# A nanobody against a Vulgatibacter response regulator

The surface we are looking at combines a helical face, carrying leucines and acidic side chains, with a neighboring loop. It belongs to a response regulator of a two-component system from Vulgatibacter, and our sequence may be just one domain of that protein. The binder covering it is a nanobody of 117 residues.

The target: MHRHRVLLLEDEPELAELLIELLADLSYEVERAATMSEALSSLSKSTPCAIVADLTLPDVARADVVTRLRTRSKGASIVLMSAISSQDLEALGKREGVDGVIAKPFDLEHFERSIVLACRHEAREEAESEAEQQNV

The starting nanobody: EVQLVESGGGLVQPGGSLRLSCVGSGRTDSIVIMGWYRQAPGQEPEFLARITRRGRINYADSVKGRFTISRDLAKSTVYLQMDYLKPEDTAVYYCNALLSTYLTRAWGQGTQVTVSS

Backbone model:
Amino acid sequence: MHRHRVLLLEDEPELAELLIELLADLSYEVERAATMSEALSSLSKSTPCAIVADLTLPDVARADVVTRLRTRSKGASIVLMSAISSQDLEALGKREGVDGVIAKPFDLEHFERSIVLACRHEAREEAESEAEQQNV
Amino acid sequence: EVQLVESGGGLVQPGGSLRLSCVGSGRTDSIVIMGWYRQAPGQEPEFLARITRRGRINYADSVKGRFTISRDLAKSTVYLQMDYLKPEDTAVYYCNALLSTYLTRAWGQGTQVTVSS
Repeated sequence: MHRHRVLLLEDEPELAELLIELLADLSYEVERAATMSEALSSLSKSTPCAIVADLTLPDVARADVVTRLRTRSKGASIVLMSAISSQDLEALGKREGVDGVIAKPFDLEHFERSIVLACRHEAREEAESEAEQQNV
Repeated sequence: EVQLVESGGGLVQPGGSLRLSCVGSGRTDSIVIMGWYRQAPGQEPEFLARITRRGRINYADSVKGRFTISRDLAKSTVYLQMDYLKPEDTAVYYCNALLSTYLTRAWGQGTQVTVSS
């Protein structure tokens, strides 16, 4: 199975380490960014299948997180994490057009499903592009 | 619920070895990571080693090369082989499980390890 890359944008180190281990156990390659600046630097170098981003970051206003990521995401899926209410987070996710939201605290199954769906969306787009190139 | 029971602690001379066991019971299908921590009196708990449900292993630098974590999935059991023990390894050793439900943790009651002449 081809390993997909996830960019994890989380500034709290204990949660970040835990999420890296959980994603690695699902066979993802994970790059961690603790700040928006680090995330944008990573995105300049390569495109992950998904960006998993906390809304609380030291160098960006919560309202600007998605806009800033999209300056360099190049179509990577975006999944937001936040401790704001589930209703507010879902509304924000719909308004910003992201590929998933994860309200804290969360079940592992919800987290895993969200990432699988985000990266499956990316893989589906790649397969559709390849099919369009192959005319039978 | 998950219950964890540690065993295998005791008194050992410097340079000796011990093998700790941790048996899980209850809803063991909810366990996603099992690991070992230790706590000496007056100190914060120290992470030692963990193993994920898919077998990925991590060690703290302080024990890398001396301690080995392993498991028996059929018995819901994790082990900590401790070699070349030193007096500073004296502590209560705890088994820990990370659970899928809200990523909460279950802890065992602990087993004492004493490294002394």

All the structures here are computed, and every verdict on binding comes from a predicted interface rather than a measurement. Residues are numbered sequentially along each chain, without an antibody numbering scheme.

At the start, the binder's CDR2 loop faces the target's Glu21, Ala24 and Asp25, and reaches Glu112. CDR3 lies against the target's Leu18, Leu22 and the stretch from Pro105 to Leu108, which CDR1 also touches. A script chooses the edits, and we compare each candidate with its parent, the best design so far.

## Arg54Gly and Arg56Asn

In silico, this candidate's affinity improves over the starting design. Both edits are in CDR2. Arg54 lay against the target's Asp25 and hydrogen-bonded to it; glycine keeps only the bond made through the binder's backbone. Arg56 rested on the target's Ala24, whereas asparagine hydrogen-bonds to Asp25.

Elsewhere, the binder's Val32 and Ile33 gain contact with the target's Leu22, and its Asn58 bonds to Glu21. Shedding two long side chains may let the binder settle closer, though we cannot divide the credit. Both edits go forward.

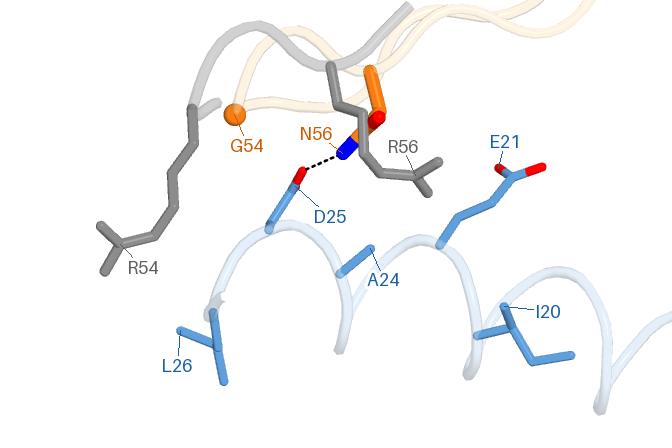
Arg54Gly and Arg56Asn near the target's Glu21, Ala24 and Asp25, with old side chains in gray, new ones in orange and target residues in blue. The close-ups each come from a single predicted structure, whose polar contacts are dashed; the text goes by what most predictions agree on, which may be fewer bonds.

## Arg50Thr and Tyr102Ala

In models of the complex, this candidate binds far less favorably than the parent. Arg50, in CDR2, formed salt bridges with the target's Glu17 and Glu21. Tyr102, in CDR3, lay across the target's Pro105, Phe106 and Asp107, with a hydrogen bond between its backbone and that of Phe106. The candidate has no reliable placement on the target. Losing either the charge or the ring could explain that.

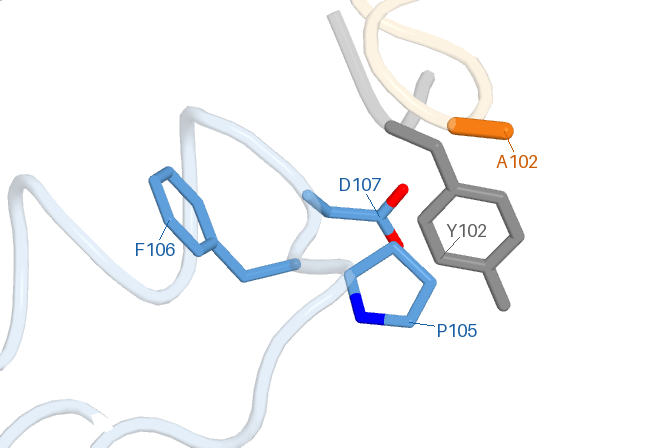
Tyr102Ala by the target's Pro105, Phe106 and Asp107, with the candidate laid onto the parent's pose.

## Gly55Arg, Asn56His and Tyr102Trp

The predicted binding is greatly weakened. The binder's Gly55 only grazed the target's Asp25, Asn56 hydrogen-bonded to it, and Tyr102 covered the target's loop. All three side chains grow, and no trustworthy arrangement emerges. Crowding is plausible, but we cannot say where.

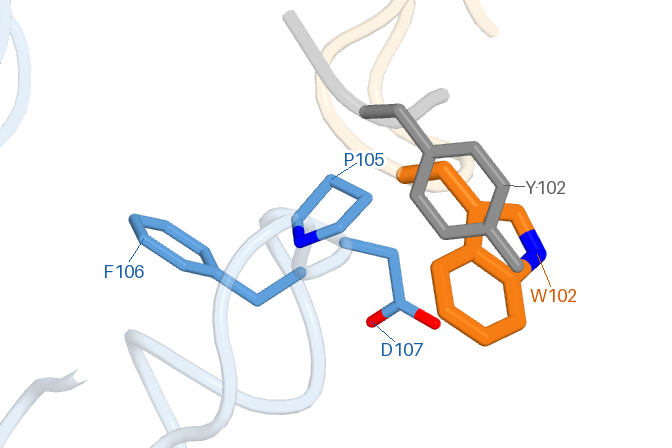
Tyr102Trp beside the target's Pro105, Phe106 and Asp107.

## Arg105Leu

This candidate is predicted to underperform the parent. The binder's Arg105, in CDR3, just brushed the target's Leu18, and leucine makes no stable contact. So a hydrophobic side chain near a target leucine does not automatically help. The contacts say little about why it hurts.

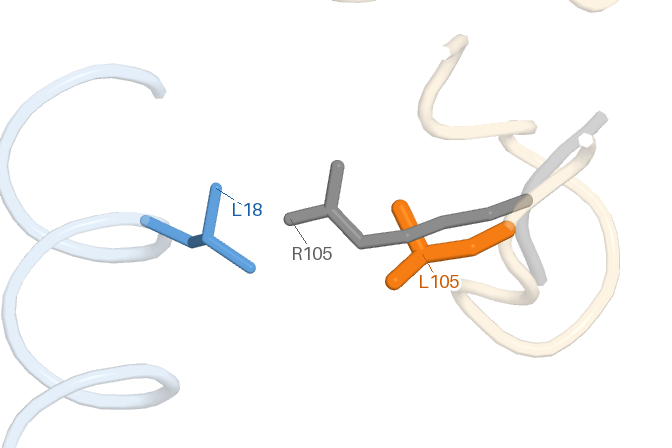
Arg105Leu near the target's Leu18.

## Thr52Pro, Leu98Ile and Thr101Ile

Computed affinity falls steeply here. Thr52, in CDR2, hydrogen-bonded to the target's Asp25. In CDR3, Leu98 leaned on the target's Leu18, and Thr101 scarcely met Asp107. The new complex is too uncertain to read. Proline lacks threonine's hydroxyl and constrains the backbone, making it a suspect, but either isoleucine could contribute.

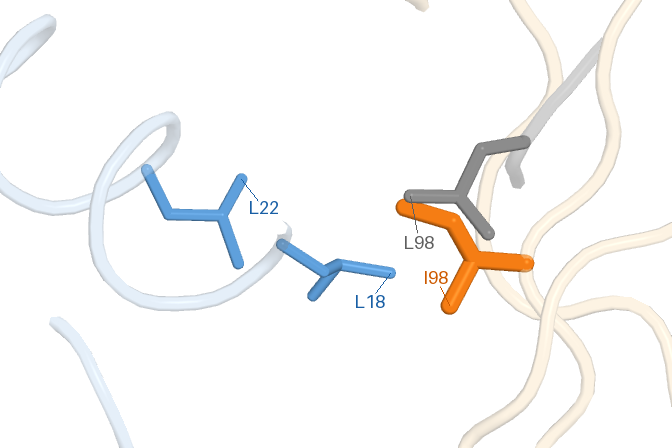
Leu98Ile near the target's Leu18 and Leu22.

## Tyr102Lys

The modelled candidate binds much less favorably than the parent, and with a single edit we know which position is responsible. Tyrosine covered the target's Pro105, Phe106 and Asp107; with lysine, the binder finds no convincing position. A positive charge might seem a good partner for Asp107, but a flexible chain probably cannot replace the ring's broad surface.

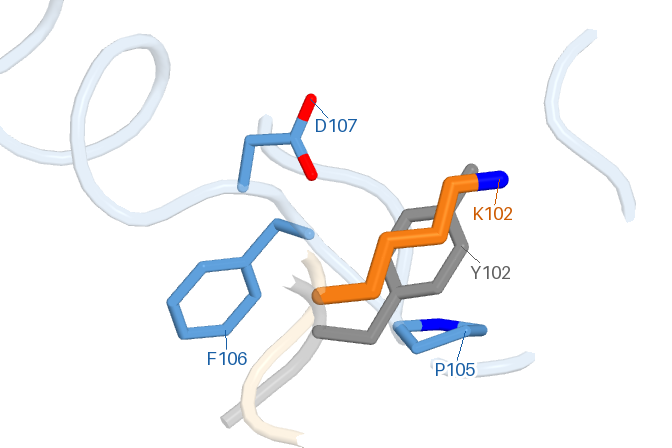
Tyr102Lys against the target's Pro105, Phe106 and Asp107.

## Val32Ser and Leu103Tyr

The binding prediction is sharply weaker. Val32, in CDR1, touched the target's Leu22 and Leu108, while Leu103, in CDR3, sat against Phe106 and Leu108. The candidate's placement is unreliable. Serine brings a small polar group to this hydrophobic patch and tyrosine a large ring, and either might spoil the fit.

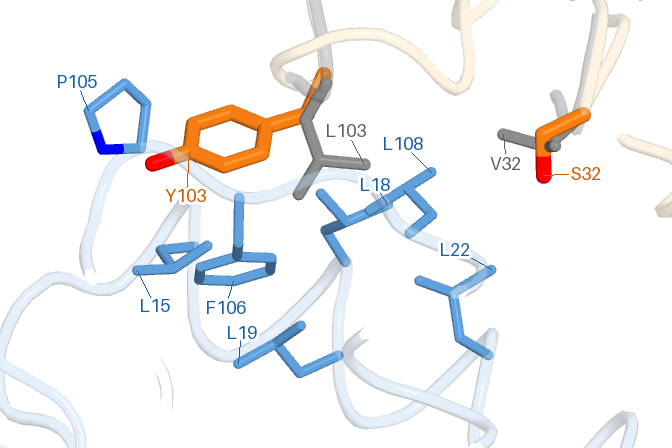
Val32Ser and Leu103Tyr among the target's Leu18, Leu22, Phe106 and Leu108.

## Thr52Lys

Against the parent, this candidate is predicted to fall far short. The binder's Thr52 hydrogen-bonded to the target's Asp25, and lysine leaves us without a dependable complex. Once again, a positive charge near an acid is not enough. I would infer that the site suits a short side chain with a precisely placed hydroxyl.

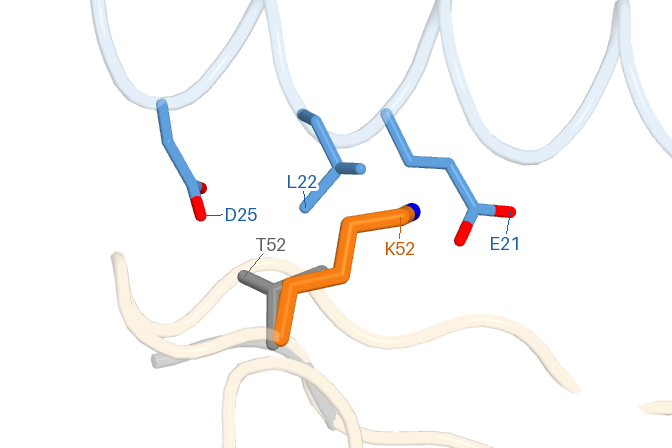
Thr52Lys near the target's Glu21, Leu22 and Asp25, with the candidate superimposed on the parent's pose.

## Asn58His and Leu103Val

In silico, affinity declines markedly. The binder's Asn58 hydrogen-bonded to the target's Glu21, and Leu103 nestled against Phe106 and Leu108. We cannot read new contacts with any confidence. Valine may be too short to fill leucine's place, or histidine may disturb the bond to Glu21.

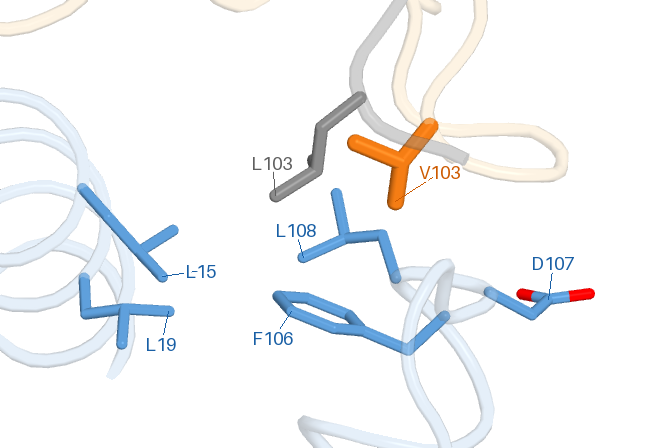
Leu103Val near the target's Leu15, Leu19, Phe106 and Leu108.

## Arg50Lys and Ser100Thr

In the modelled complex, this candidate binds far less favorably than the parent. Arg50 paired with the target's Glu17 and Glu21, and the backbone of Ser100, in CDR3, bonded to the backbone of the target's Leu108. Both edits look conservative, yet no credible pose results. Lysine changes the shape of the charged group, and threonine adds a methyl close to the backbone; either could matter.

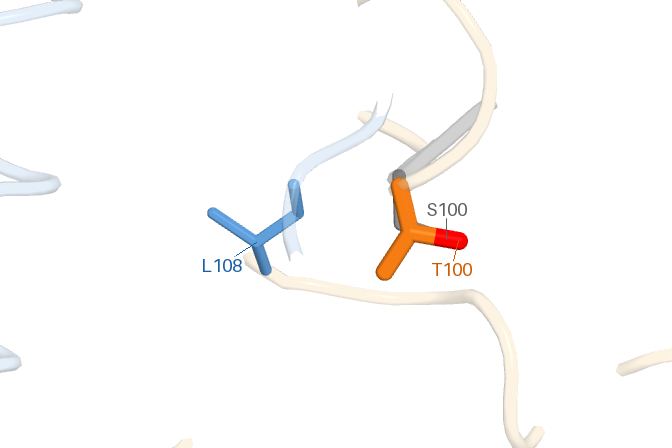
Ser100Thr beside the target's Leu108.

## Ile57Leu, Asn58Lys and Arg105His

Here the predicted binding improves. In CDR2, position 58 exchanges a hydrogen bond to the target's Glu21 for a salt bridge to Glu17. Position 57 has no lasting target contact before or after, and the binder's position 105 loses its faint touch on Leu18.

Lysine's reach and charge suit the acidic helix, so the salt bridge is the natural explanation, although nothing isolates it. All three edits pass into the new parent.

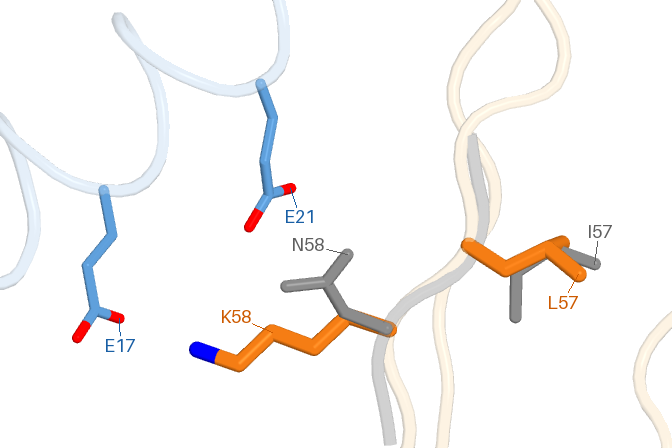
Ile57Leu and Asn58Lys with the target's Glu17 and Glu21.

## Thr52His and Tyr102His

This candidate is expected to underperform its parent by a wide margin. In that parent, Thr52 rests on the target's Glu21 and bonds to Asp25, while Tyr102 still covers Pro105 through Asp107. The candidate has no well-defined pose. Histidine is bulkier than threonine, and smaller and more polar than tyrosine, so it may fit neither site.

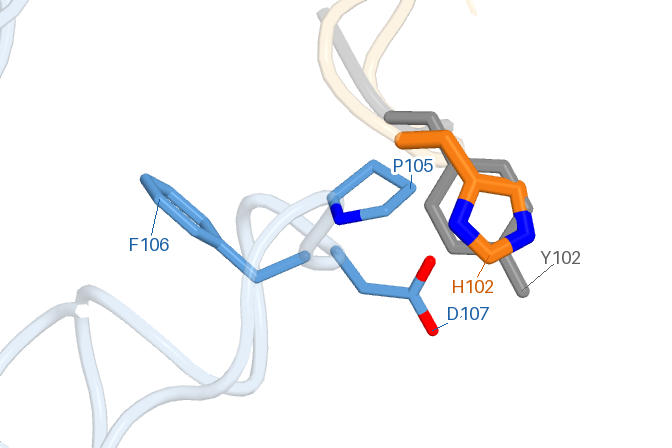
Tyr102His next to the target's Pro105, Phe106 and Asp107.

## Arg50Ser, Lys58Pro and Thr101Arg

The computed affinity drops far below the parent's. The binder's Arg50 and Lys58 formed salt bridges with the target's Glu21 and Glu17, respectively, and Thr101 lightly touched Asp107. The model cannot place this candidate securely. Removing both charges facing the glutamates is a likely cause, though proline's rigidity or the new arginine could add to it.

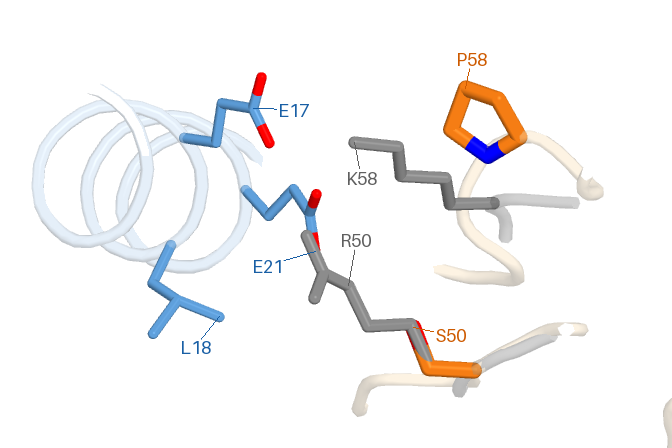
Arg50Ser and Lys58Pro facing the target's Glu17, Leu18 and Glu21, with the candidate overlaid on the parent's pose.

## Arg50Lys

Modelled with the target, this candidate binds much less favorably than the parent. Yet lysine keeps the salt bridge to the target's Glu21, and the binder's Arg53 gains one to Glu112. What disappears is the contact between the binder's Val32 and the target's Leu22.

Arginine's flat guanidinium group offers more hydrogen-bonding directions than lysine's amine, and may hold the binder at a better angle. The contacts only partly explain so large a loss, but charge alone appears insufficient.

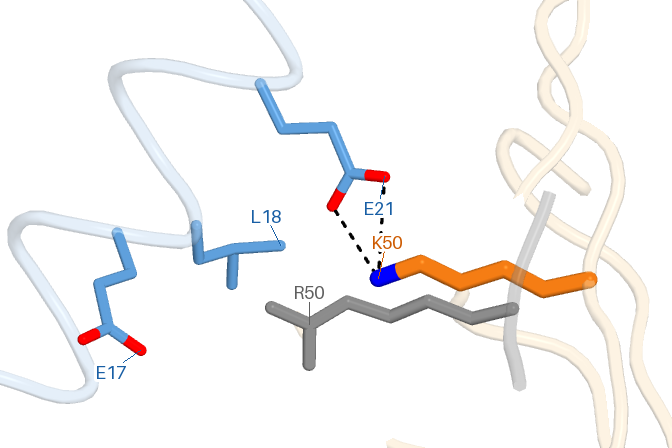
Arg50Lys near the target's Glu17, Leu18 and Glu21.

## Val32Met and Thr52Asn

Predicted binding is again much weakened. The binder's Val32 fitted against the target's Leu22 and Leu108, and Thr52 met Glu21 and Asp25. No dependable structure shows what replaces those contacts. Methionine stays hydrophobic and asparagine stays polar, but both are longer, so shape may be the problem at either position.

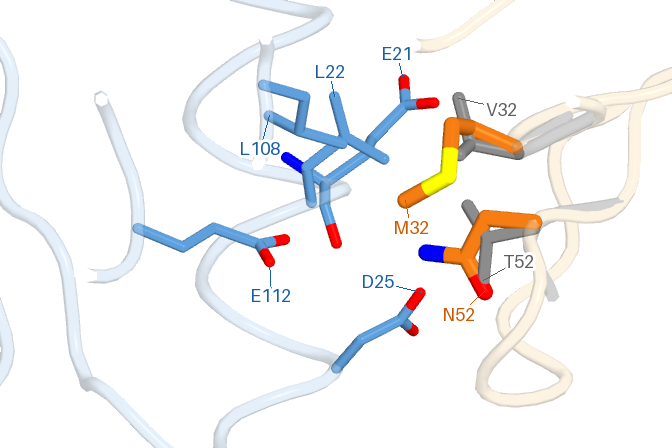
Val32Met and Thr52Asn near the target's Glu21, Leu22, Asp25 and Leu108, with the candidate laid onto the parent's pose.

## Leu98Val

This candidate is predicted to outperform the parent. The binder's Leu98 pressed against the target's Leu18, while the shorter valine makes no consistent target contact. Meanwhile, the binder's Lys58 gains packing against Glu21. The contacts do not fully explain the gain, but the smaller side chain may let the surrounding interface settle. The edit is kept.

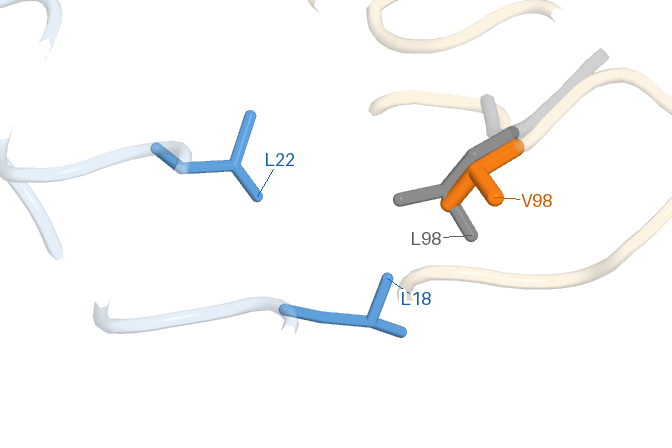
Leu98Val near the target's Leu18 and Leu22.

## What this target wants from a binder

That last candidate is the best overall, with a confidently modelled interface and predicted binding far better than the start. It carries Arg54Gly, Arg56Asn, Ile57Leu, Asn58Lys, Leu98Val and Arg105His.

The final nanobody: EVQLVESGGGLVQPGGSLRLSCVGSGRTDSIVIMGWYRQAPGQEPEFLARITRGGNLKYADSVKGRFTISRDLAKSTVYLQMDYLKPEDTAVYYCNAVLSTYLTHAWGQGTQVTVSS

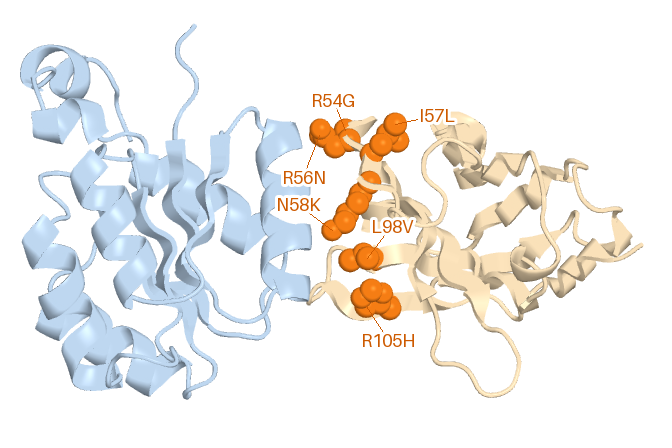
The whole final complex, with the target in pale blue, the binder in pale orange and side chains that differ from the start as orange spheres.

Facing the target's Glu17 and Glu21, the predictions favor positive charge: arginine specifically at binder position 50 and, less certainly, lysine at 58. Around the target's Asp25, they favor compact hydrogen-bonding partners, namely Thr52, Asn56 and the backbone of Gly54.

On the hydrophobic patch, the favored design sets Val32, Ile33 and Leu103 against the target's Leu22, Phe106 and Leu108. Tyr102 covers the target's loop, and both it and Ser100 bond to the target's backbone. Valine is preferred to leucine at 98, despite making less contact.

The clearest things to avoid, because each was tried alone, are lysine at binder positions 50, 52 or 102, and leucine at 105. Replacements at 32 and 103 also fared badly, though only alongside other edits. Throughout, the predictions favor side chains whose size and shape fit the site, with positive charge helping only where its geometry suits the target's acids.